The target is a phosphate ABC transporter ATP-binding protein.

Target sequence: MNKNCFVIKNMNLYYGDFHTLKNINLEIRKSEVTAFIGPSGCGKSTFIKSLNRMNDLVENCKITGKILFENNNIYKEKNLNLLRKKIGMVFQKPNPFPMSIYDNIAFGVKSHGVKNKSKIDSIVEQALKDTSLWDDLKDRLNQSALSLSGGQQQRLCIARSIAIKPEVILMDEPTSALDPIATKKIESLINKLKKDYTIIIVTHNMQQALRISDKTAFFLMGEVIEYNDTKTIFNEAKNKKTQDYINGKFG

Starting binder: MTKEEVMDMVLDELIQLNDEHQFFAEEPSWSEDIKKKLKDILEFLQDRLKLLDKVRDDDDEDFRKLYNFVKELIKMFKELIKKIEEAQ

Co-folded model of the target and the binder:
Amino acid sequence: MNKNCFVIKNMNLYYGDFHTLKNINLEIRKSEVTAFIGPSGCGKSTFIKSLNRMNDLVENCKITGKILFENNNIYKEKNLNLLRKKIGMVFQKPNPFPMSIYDNIAFGVKSHGVKNKSKIDSIVEQALKDTSLWDDLKDRLNQSALSLSGGQQQRLCIARSIAIKPEVILMDEPTSALDPIATKKIESLINKLKKDYTIIIVTHNMQQALRISDKTAFFLMGEVIEYNDTKTIFNEAKNKKTQDYINGKFG
Amino acid sequence: MTKEEVMDMVLDELIQLNDEHQFFAEEPSWSEDIKKKLKDILEFLQDRLKLLDKVRDDDDEDFRKLYNFVKELIKMFKELIKKIEEAQ
């Protein structure tokens, strides 16, 4: 009956000699939306990418301490593909594959051994329904995903991720490239998804964090300065640096 | 290897590269290491296209889709490398 999705213990991260993340300690709960806020360059995107080991792609990146997922240190996991099946990621720029809407979702489903066409069709349909795209796209599934609006492309990327039933969805500024209408659609989708998924989101839109998150962590210069219920962070922050950031006093 | 075995192998490998494509597209600060990694991935994709050529079946829709996907990834990695070289 572990209520935590991730437990981070004494985590440090270095790019070469630069100490980018400094003694991070956090417990991230299951089935909630946790937002990470802070100024540009504070380390929040580096932190979220560590949670599914995207930093393995950086040769000079060194991590000490522990990141526990389901009580297992993810940096001792030998099968990275199985880890990333459980921990999906949605990037800032919508990034559909240059293939059909159908194939963007079906690709991962086929990779996991589903070969029955009817079952693949059902999974694709459900993923599009879950992201509120089905009614708009059901007659266009063979068309290129690149023809979609940026907001539709981002929801398609989310549909691709959820089609394989991850446990966690990491989102690195998922609405920063989107107009306000598309942003609200993504926010509504996040509220629907948190019932079945753990969602961890990086954003520098403070009103977005307030609208959608259950918990908020404030990052500054590689440190977690404060971590609490979102309303507490925005209304009753205990740390002066947090208060200053929320009131717009950081430059 | 059979056509189906090559296609299954390439598909599995492309799924593993999915998150890497996104990571590199966000322009990380390690340009020398990243550029080398991107070139290694490009060579890998070019080799896989050669394997698909050996089992080519233009009448198979699933084969055509996978083949074209590999070609489009090759194009995307070439453009990403070009962008990094232009930023240096």
């Amino acid at each position: 009956m572990n209520k935590n999705c991730f437990v981070i213990k004494n985590m440090n991260l270095y790019y070469g000699d630069f100490h980018t993340l400094k003694n991070i300690n956090l417990e991230i709960r299951k089935s909630e939306v946790t937002a990470f806020i802070g100024p540009s360059g504070c380390g929040k995107s580096t932190f979220i990418k560590s949670l599914n080991r995207m930093n393995d792609l950086v040769e000079n990146c060194k991590i000490t301490g522990k990141i526990l997922f389901e009580n297992n240190n993810i940096y001792k996991e030998k099968n990275l593909n199985l880890l990333r099946k459980k921990i999906g990621m949605v990037f800032q720029k919508p990034n559909p594959f240059p293939m059909s809407i159908y194939d963007n979702i079906a690709f991962g489903v086929k990779s996991h051994g589903v070969k029955n066409k009817s079952k693949i069709d059902s999974i694709v349909e459900q993923a599009l329904k879950d992201t509120s795209l089905w009614d708009d796209l059901k007659d266009r599934l063979n068309q290129s995903a690149l023809s979609l609006s940026g907001g539709q492309q981002q929801r398609l990327c989310i549909a691709r991720s959820i089609a394989i039933k991850p446990e966690v969805i990491l989102m690195d500024e998922p609405t920063s490239a989107l107009d306000p209408i598309a942003t609200k659609k993504i926010e509504s989708l996040i509220n629907k998804l948190k019932k079945d998924y753990t969602i961890i989101i990086v954003t520098h839109n403070m009103q977005q964090a307030l609208r959608i998150s259950d918990k908020t962590a404030f990052f500054l210069m590689g440190e977690v300065i404060e971590y609490n219920d979102t309303k507490t962070i925005f209304n009753e922050a205990k740390n002066k640096k947090t208060q200053d950031y929320i009131n717009g006093k950081f430059g | 290897m059979t056509k189906e075995e090559v296609m299954d192998m390439v598909l599995d490998e492309l799924i593993q590269l999915n998150d890497e494509h996104q990571f590199f597209a966000e322009e990380p600060s390690w340009s020398e290491d990243i550029k080398k990694k991107l070139k290694d991935i490009l060579e890998f994709l070019q080799d896989r296209l050669k394997l698909l050529d050996k089992v080519r079946d233009d009448d198979d829709e699933d084969f055509r889709k996978l083949y074209n996907f590999v070609k489009e990834l090759i194009k995307m990695f070439k453009e990403l490398i070009k962008k990094i070289e232009e930023a240096q």

All structures and effects on binding described here are computed predictions, not measurements.

## Mutant 1: Q16Y+D19I

On the binder's first helix, Gln16 grazes target Asn81 and Asp19 rests against target Met54. With tyrosine and isoleucine in their places, predicted affinity falls. No reliable bound arrangement emerges, so neither the added ring nor the lost charge can be singled out.

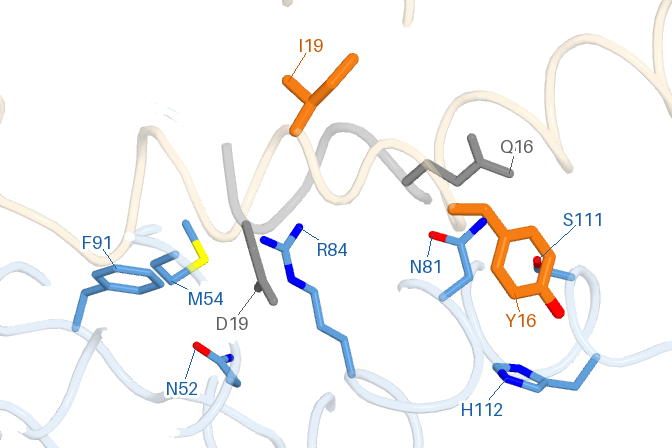
Q16Y+D19I overlaid on the template's pose, with old side chains gray, new ones orange and target residues, including Met54, Asn81 and Phe91, blue. In every panel, a dashed line is a polar contact in that particular model; the text goes by what most predictions agree on, which may be fewer bonds.

## Mutant 2: N18L+F23Q

Also on helix 1, Asn18 lies against target Phe97, while Phe23 spans target Lys49, Met54, Leu57 and Val58. The double mutation leaves computed binding about level, and the template is kept.

Leu18 still meets Phe97, but Gln23 only brushes Lys49. The binder shifts, bringing its Gln16 onto Met54 and Leu57, which may compensate for the missing ring.

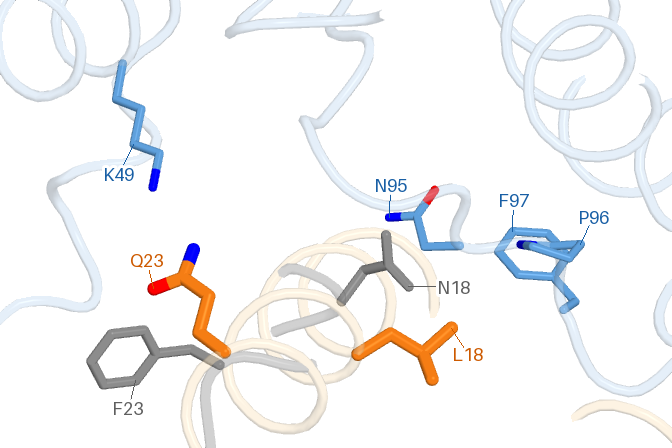
N18L+F23Q near target Lys49 and Phe97, with the template overlaid on the new pose.

## Mutant 3: Q22F+D62L

Gln22 of helix 1 contacts target Phe91 and Asn95, and Asp62 of helix 3 forms a salt bridge with target Lys110. Making both hydrophobic is computed to be unfavorable. The mutant cannot be placed with confidence; crowding at position 22 and loss of the charge pair are both plausible causes.

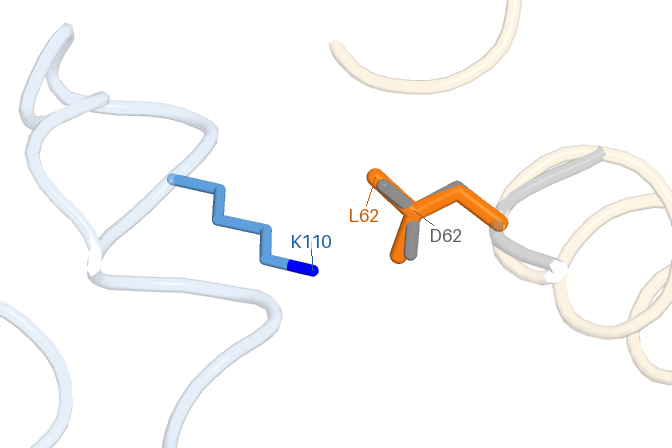
D62L beside target Lys110, overlaid on the template's pose.

## Mutant 4: D12L

Asp12, on helix 1, makes a hydrogen bond to target Ser111. The leucine mutant ranks lower, and its position on the target is uncertain. Leucine's side chain cannot form hydrogen bonds, so this single mutation suggests that the site prefers a polar group.

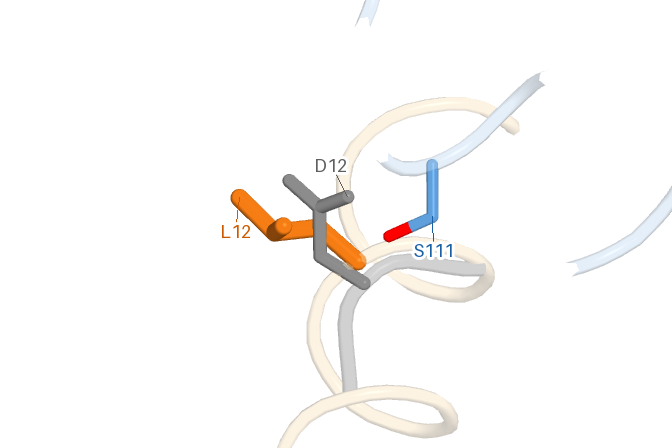
D12L beside target Ser111, overlaid on the template's pose.

## Mutant 5: Q16E+A87E

Glutamate replaces both Gln16, at the edge of target Asn81, and Ala87, a helix 3 residue with no lasting target contact. The predicted effect is negative. Negative charge may suit position 16 poorly, but there is no dependable pose to show this, and A87E could contribute.

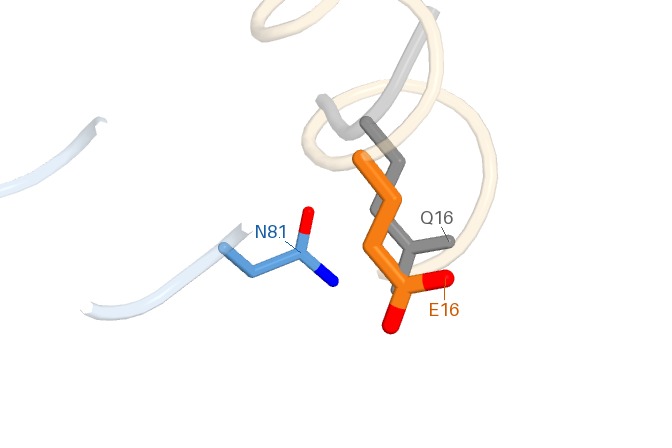
Q16E beside target Asn81, overlaid on the template's pose.

## Mutant 6: I15K+D33E

Ile15 of helix 1 leans on target Phe107. Asp33 of helix 2 hydrogen-bonds to target Asn60 but lies near the like charge of target Glu59. Predicted affinity rises sharply, and this mutant becomes the template.

Lys15 now lies along target Phe97, and Glu33 only skims Glu59, perhaps easing repulsion. Binder Glu26 gains a hydrogen bond to the backbone of target Lys93, while binder Asp8, Asp12 and Trp30 lose their respective links to target Lys115, Ser111 and Tyr15. The gain cannot be assigned to either mutation alone.

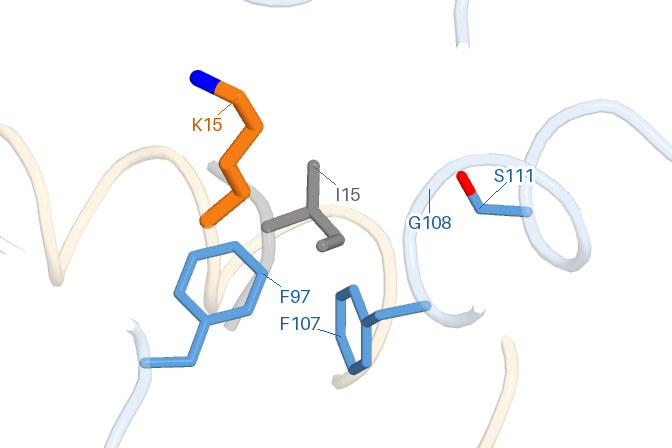
I15K among target Phe97, Phe107 and Ser111.

## Mutant 7: Q22K+K37I

Binder Gln22 still sits against target Phe91 and Asn95, whereas Lys37 of helix 2 scarcely reaches target Leu57. With both replaced, computed binding goes down steeply, and no trustworthy pose remains. A second loss involving Gln22 hints that its neutral amide fits this site, although K37I may share the blame.

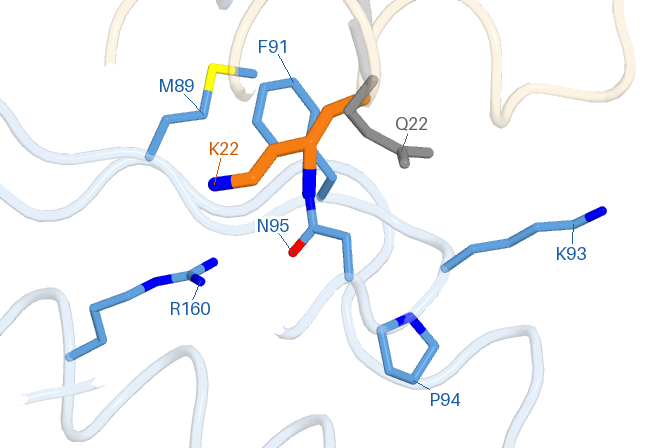
Q22K with target Phe91, Lys93, Asn95 and Arg160.

## Mutant 8: K65R+F69K

On helix 3, Lys65 forms a salt bridge with target Asp103, and Phe69 nestles among target Phe97, Pro98, Met99 and Phe107. This mutant ranks far lower and has no well-defined placement. Arginine preserves the charge at 65, so the likelier cause is exchanging an aromatic ring for a charge within a hydrophobic patch.

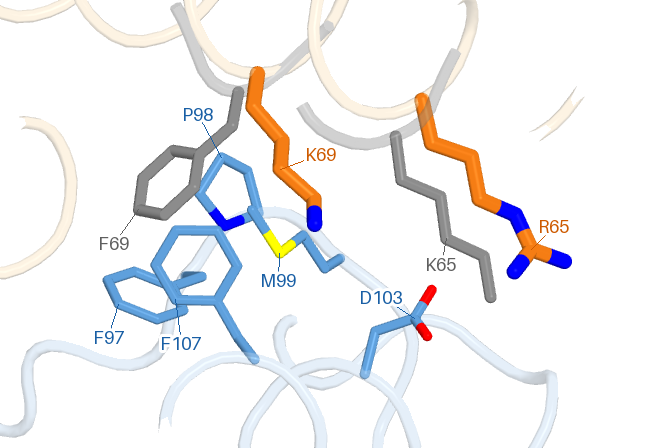
K65R+F69K facing target Phe97, Pro98, Met99, Asp103 and Phe107.

## Mutant 9: Q16M

In the current template, Gln16 contacts target Arg84. Methionine here is computed to be favorable and is carried forward. Met16 touches both Arg84 and target Asn81, probably because its flexible, uncharged chain molds to the surface better than an amide does.

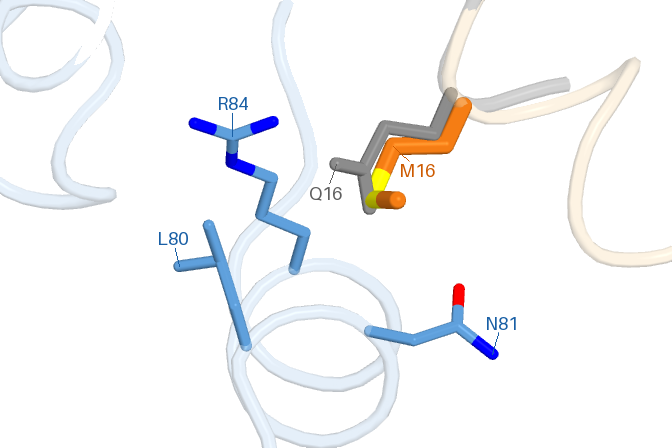
Q16M beside target Leu80, Asn81 and Arg84.

## Mutant 10: F24L

Phe24 of helix 1 rests on target Leu57. Predicted affinity hardly moves with leucine, so the template stands. Leu24 keeps the contact, suggesting that a ring is unnecessary. Nearby, binder Glu26 trades packing against target Gln92 for a salt bridge with target Lys49.

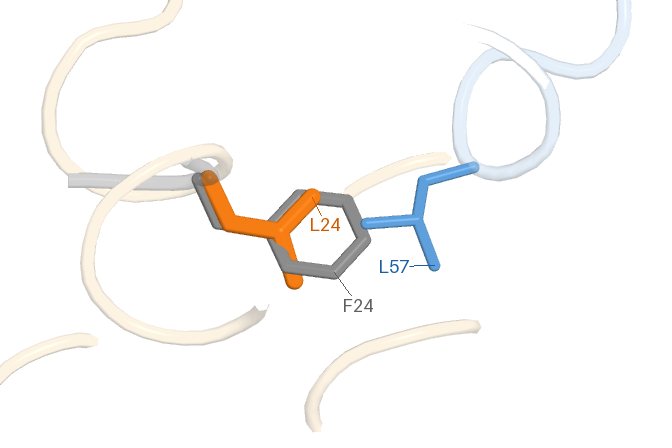
F24L beside target Leu57.

## Mutant 11: E27Q+V70A

Neither Glu27, in the loop after helix 1, nor Val70, in helix 3, touches the target consistently. The predicted effect of the pair is positive, and both mutations join the template.

The new residues also lack steady contacts, though binder Asp12 now packs against and hydrogen-bonds to target Asn81. Direct contacts do not explain the gain; altered charge or helix packing might.

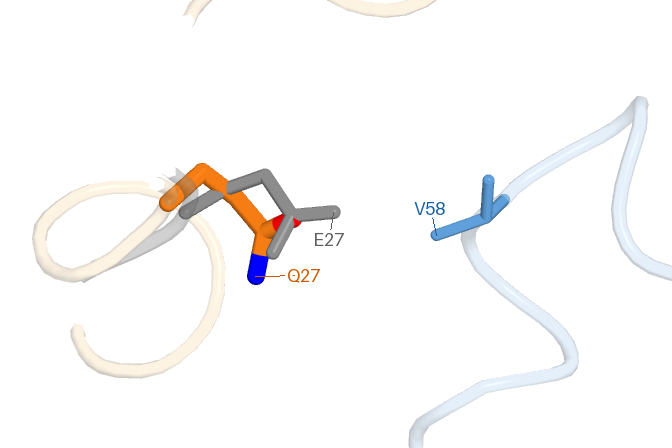
E27Q with target Val58.

## Mutant 12: F24V+D62Q

These mutations shrink binder Phe24, which contacts target Leu57, and neutralize binder Asp62, the salt-bridge partner of target Lys110. The ranking is essentially unchanged, and neither is adopted.

Val24 hardly reaches Leu57, but Gln62 holds Lys110 through a hydrogen bond. Binder Asp12 and Leu66 also pick up target Ser111 and Phe107, respectively, which may offset any loss.

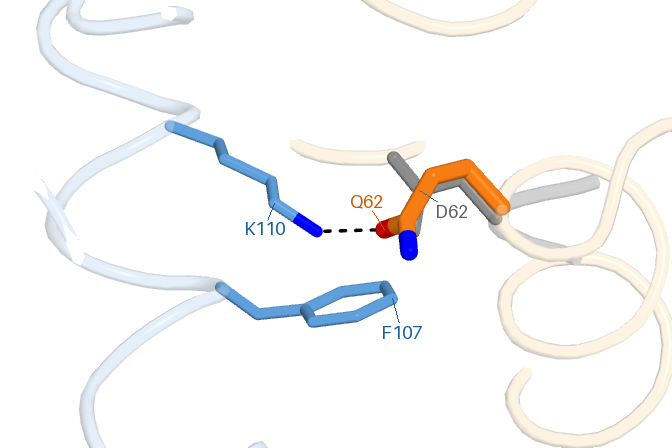
D62Q near target Phe107 and Lys110.

## Mutant 13: K15I+L38F

Binder Lys15, which touches target Phe97 and hydrogen-bonds to target Ser111, reverts to isoleucine. Leu38 of helix 2, without a steady target partner, becomes phenylalanine. Computed binding stays about the same, and the template is retained.

Ile15 keeps the Phe97 contact, and Phe38 stays off the target. Either carbon chain seems adequate at position 15, which cautions against crediting lysine alone for mutant 6.

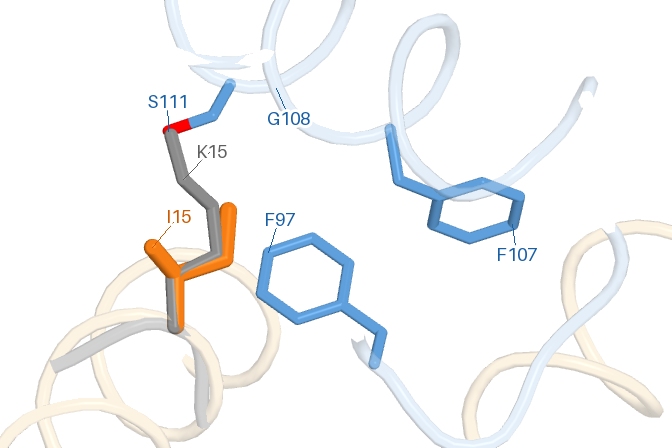
K15I among target Phe97, Phe107 and Ser111.

## Mutant 14: D19V+F23S

Binder Asp19 now contacts target Phe91 and hydrogen-bonds to target Asn95, while binder Phe23 covers target Lys49, Met54, Leu57 and Val58. Predicted affinity falls heavily.

Val19 keeps only the Phe91 contact, Ser23 loses the patch, and the binder shifts. Both mutants lacking Phe23 move, suggesting that the ring sets the pose. Yet mutant 2 tolerates its removal, so the lost polar group at 19 may matter too.

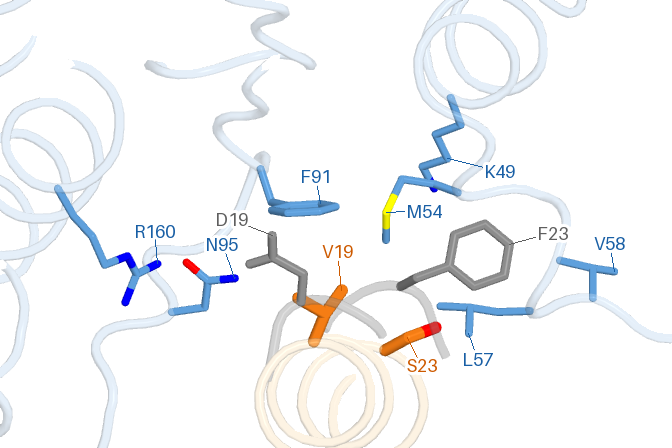
D19V+F23S with target Met54, Leu57, Phe91 and Asn95.

## Mutant 15: D12L+Q22D

Binder Asp12 now has a hydrogen bond to target Asn81 and a salt bridge with target Lys85; binder Gln22 remains against target Phe91 and Asn95. The pair of mutations is computed to be strongly unfavorable.

Leu12 touches Asn81 but makes neither polar interaction, and the shorter Asp22 only brushes target Lys93, Pro94 and Asn95. Binder Leu11 and Lys15 also let go of target Ser111. Both mutations probably contribute, given the earlier losses at these positions.

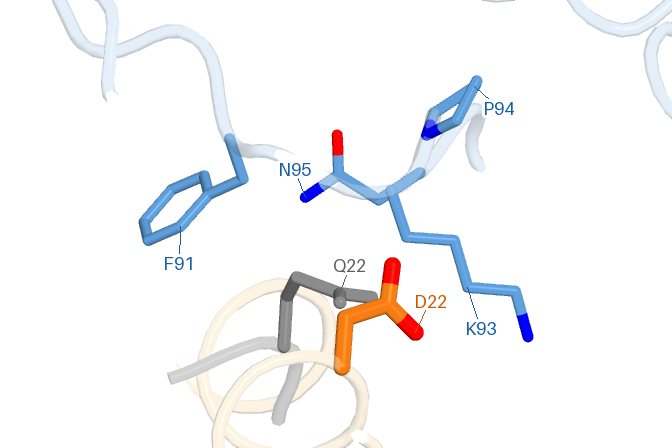
Q22D near target Phe91, Lys93, Pro94 and Asn95.

## The final design

The best design is mutant 11, which carries I15K+Q16M+E27Q+D33E+V70A. It ranks far higher than the starting binder, and its interface is predicted with confidence.

Final sequence: MTKEEVMDMVLDELKMLNDEHQFFAEQPSWSEEIKKKLKDILEFLQDRLKLLDKVRDDDDEDFRKLYNFAKELIKMFKELIKKIEEAQ

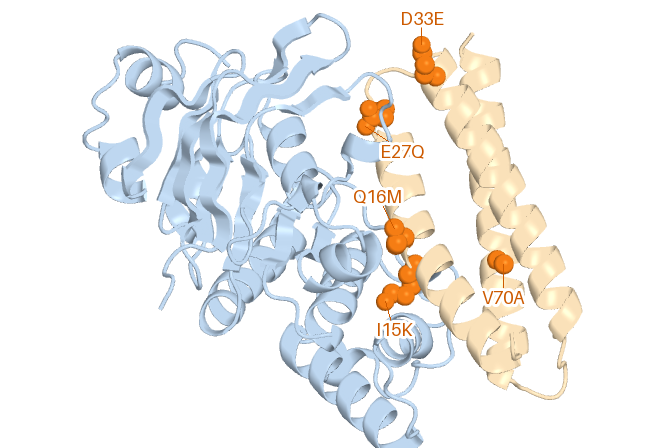
The final complex, with the target pale blue, the binder pale orange and side chains that differ from the start as orange spheres.

The predictions favor a binder that engages this target through helices 1 and 3. Its Phe69 covers the hydrophobic patch of target Phe97, Pro98 and Met99, its Leu11 meets target Phe107, and its Phe23 appears to fix the pose at target Met54, Leu57 and Val58. A flexible methionine is favored at binder position 16, beside target Leu80 and Asn81.

Around these, the predictions favor keeping the binder's polar residues: Asp12 toward target Asn81 and Lys85, and Asp19 and Gln22 toward target Phe91 and Asn95. Other binder positions seem more forgiving, with 15 accepting lysine or isoleucine, 24 a smaller hydrophobic residue, and 62 a neutral amide.

The clearest mutation to avoid is leucine at 12, which lowers predicted affinity by itself. Paired mutations also argue, less directly, against branched hydrophobic residues at 19, aromatic or charged residues at 22, tyrosine or glutamate at 16, and lysine at 69.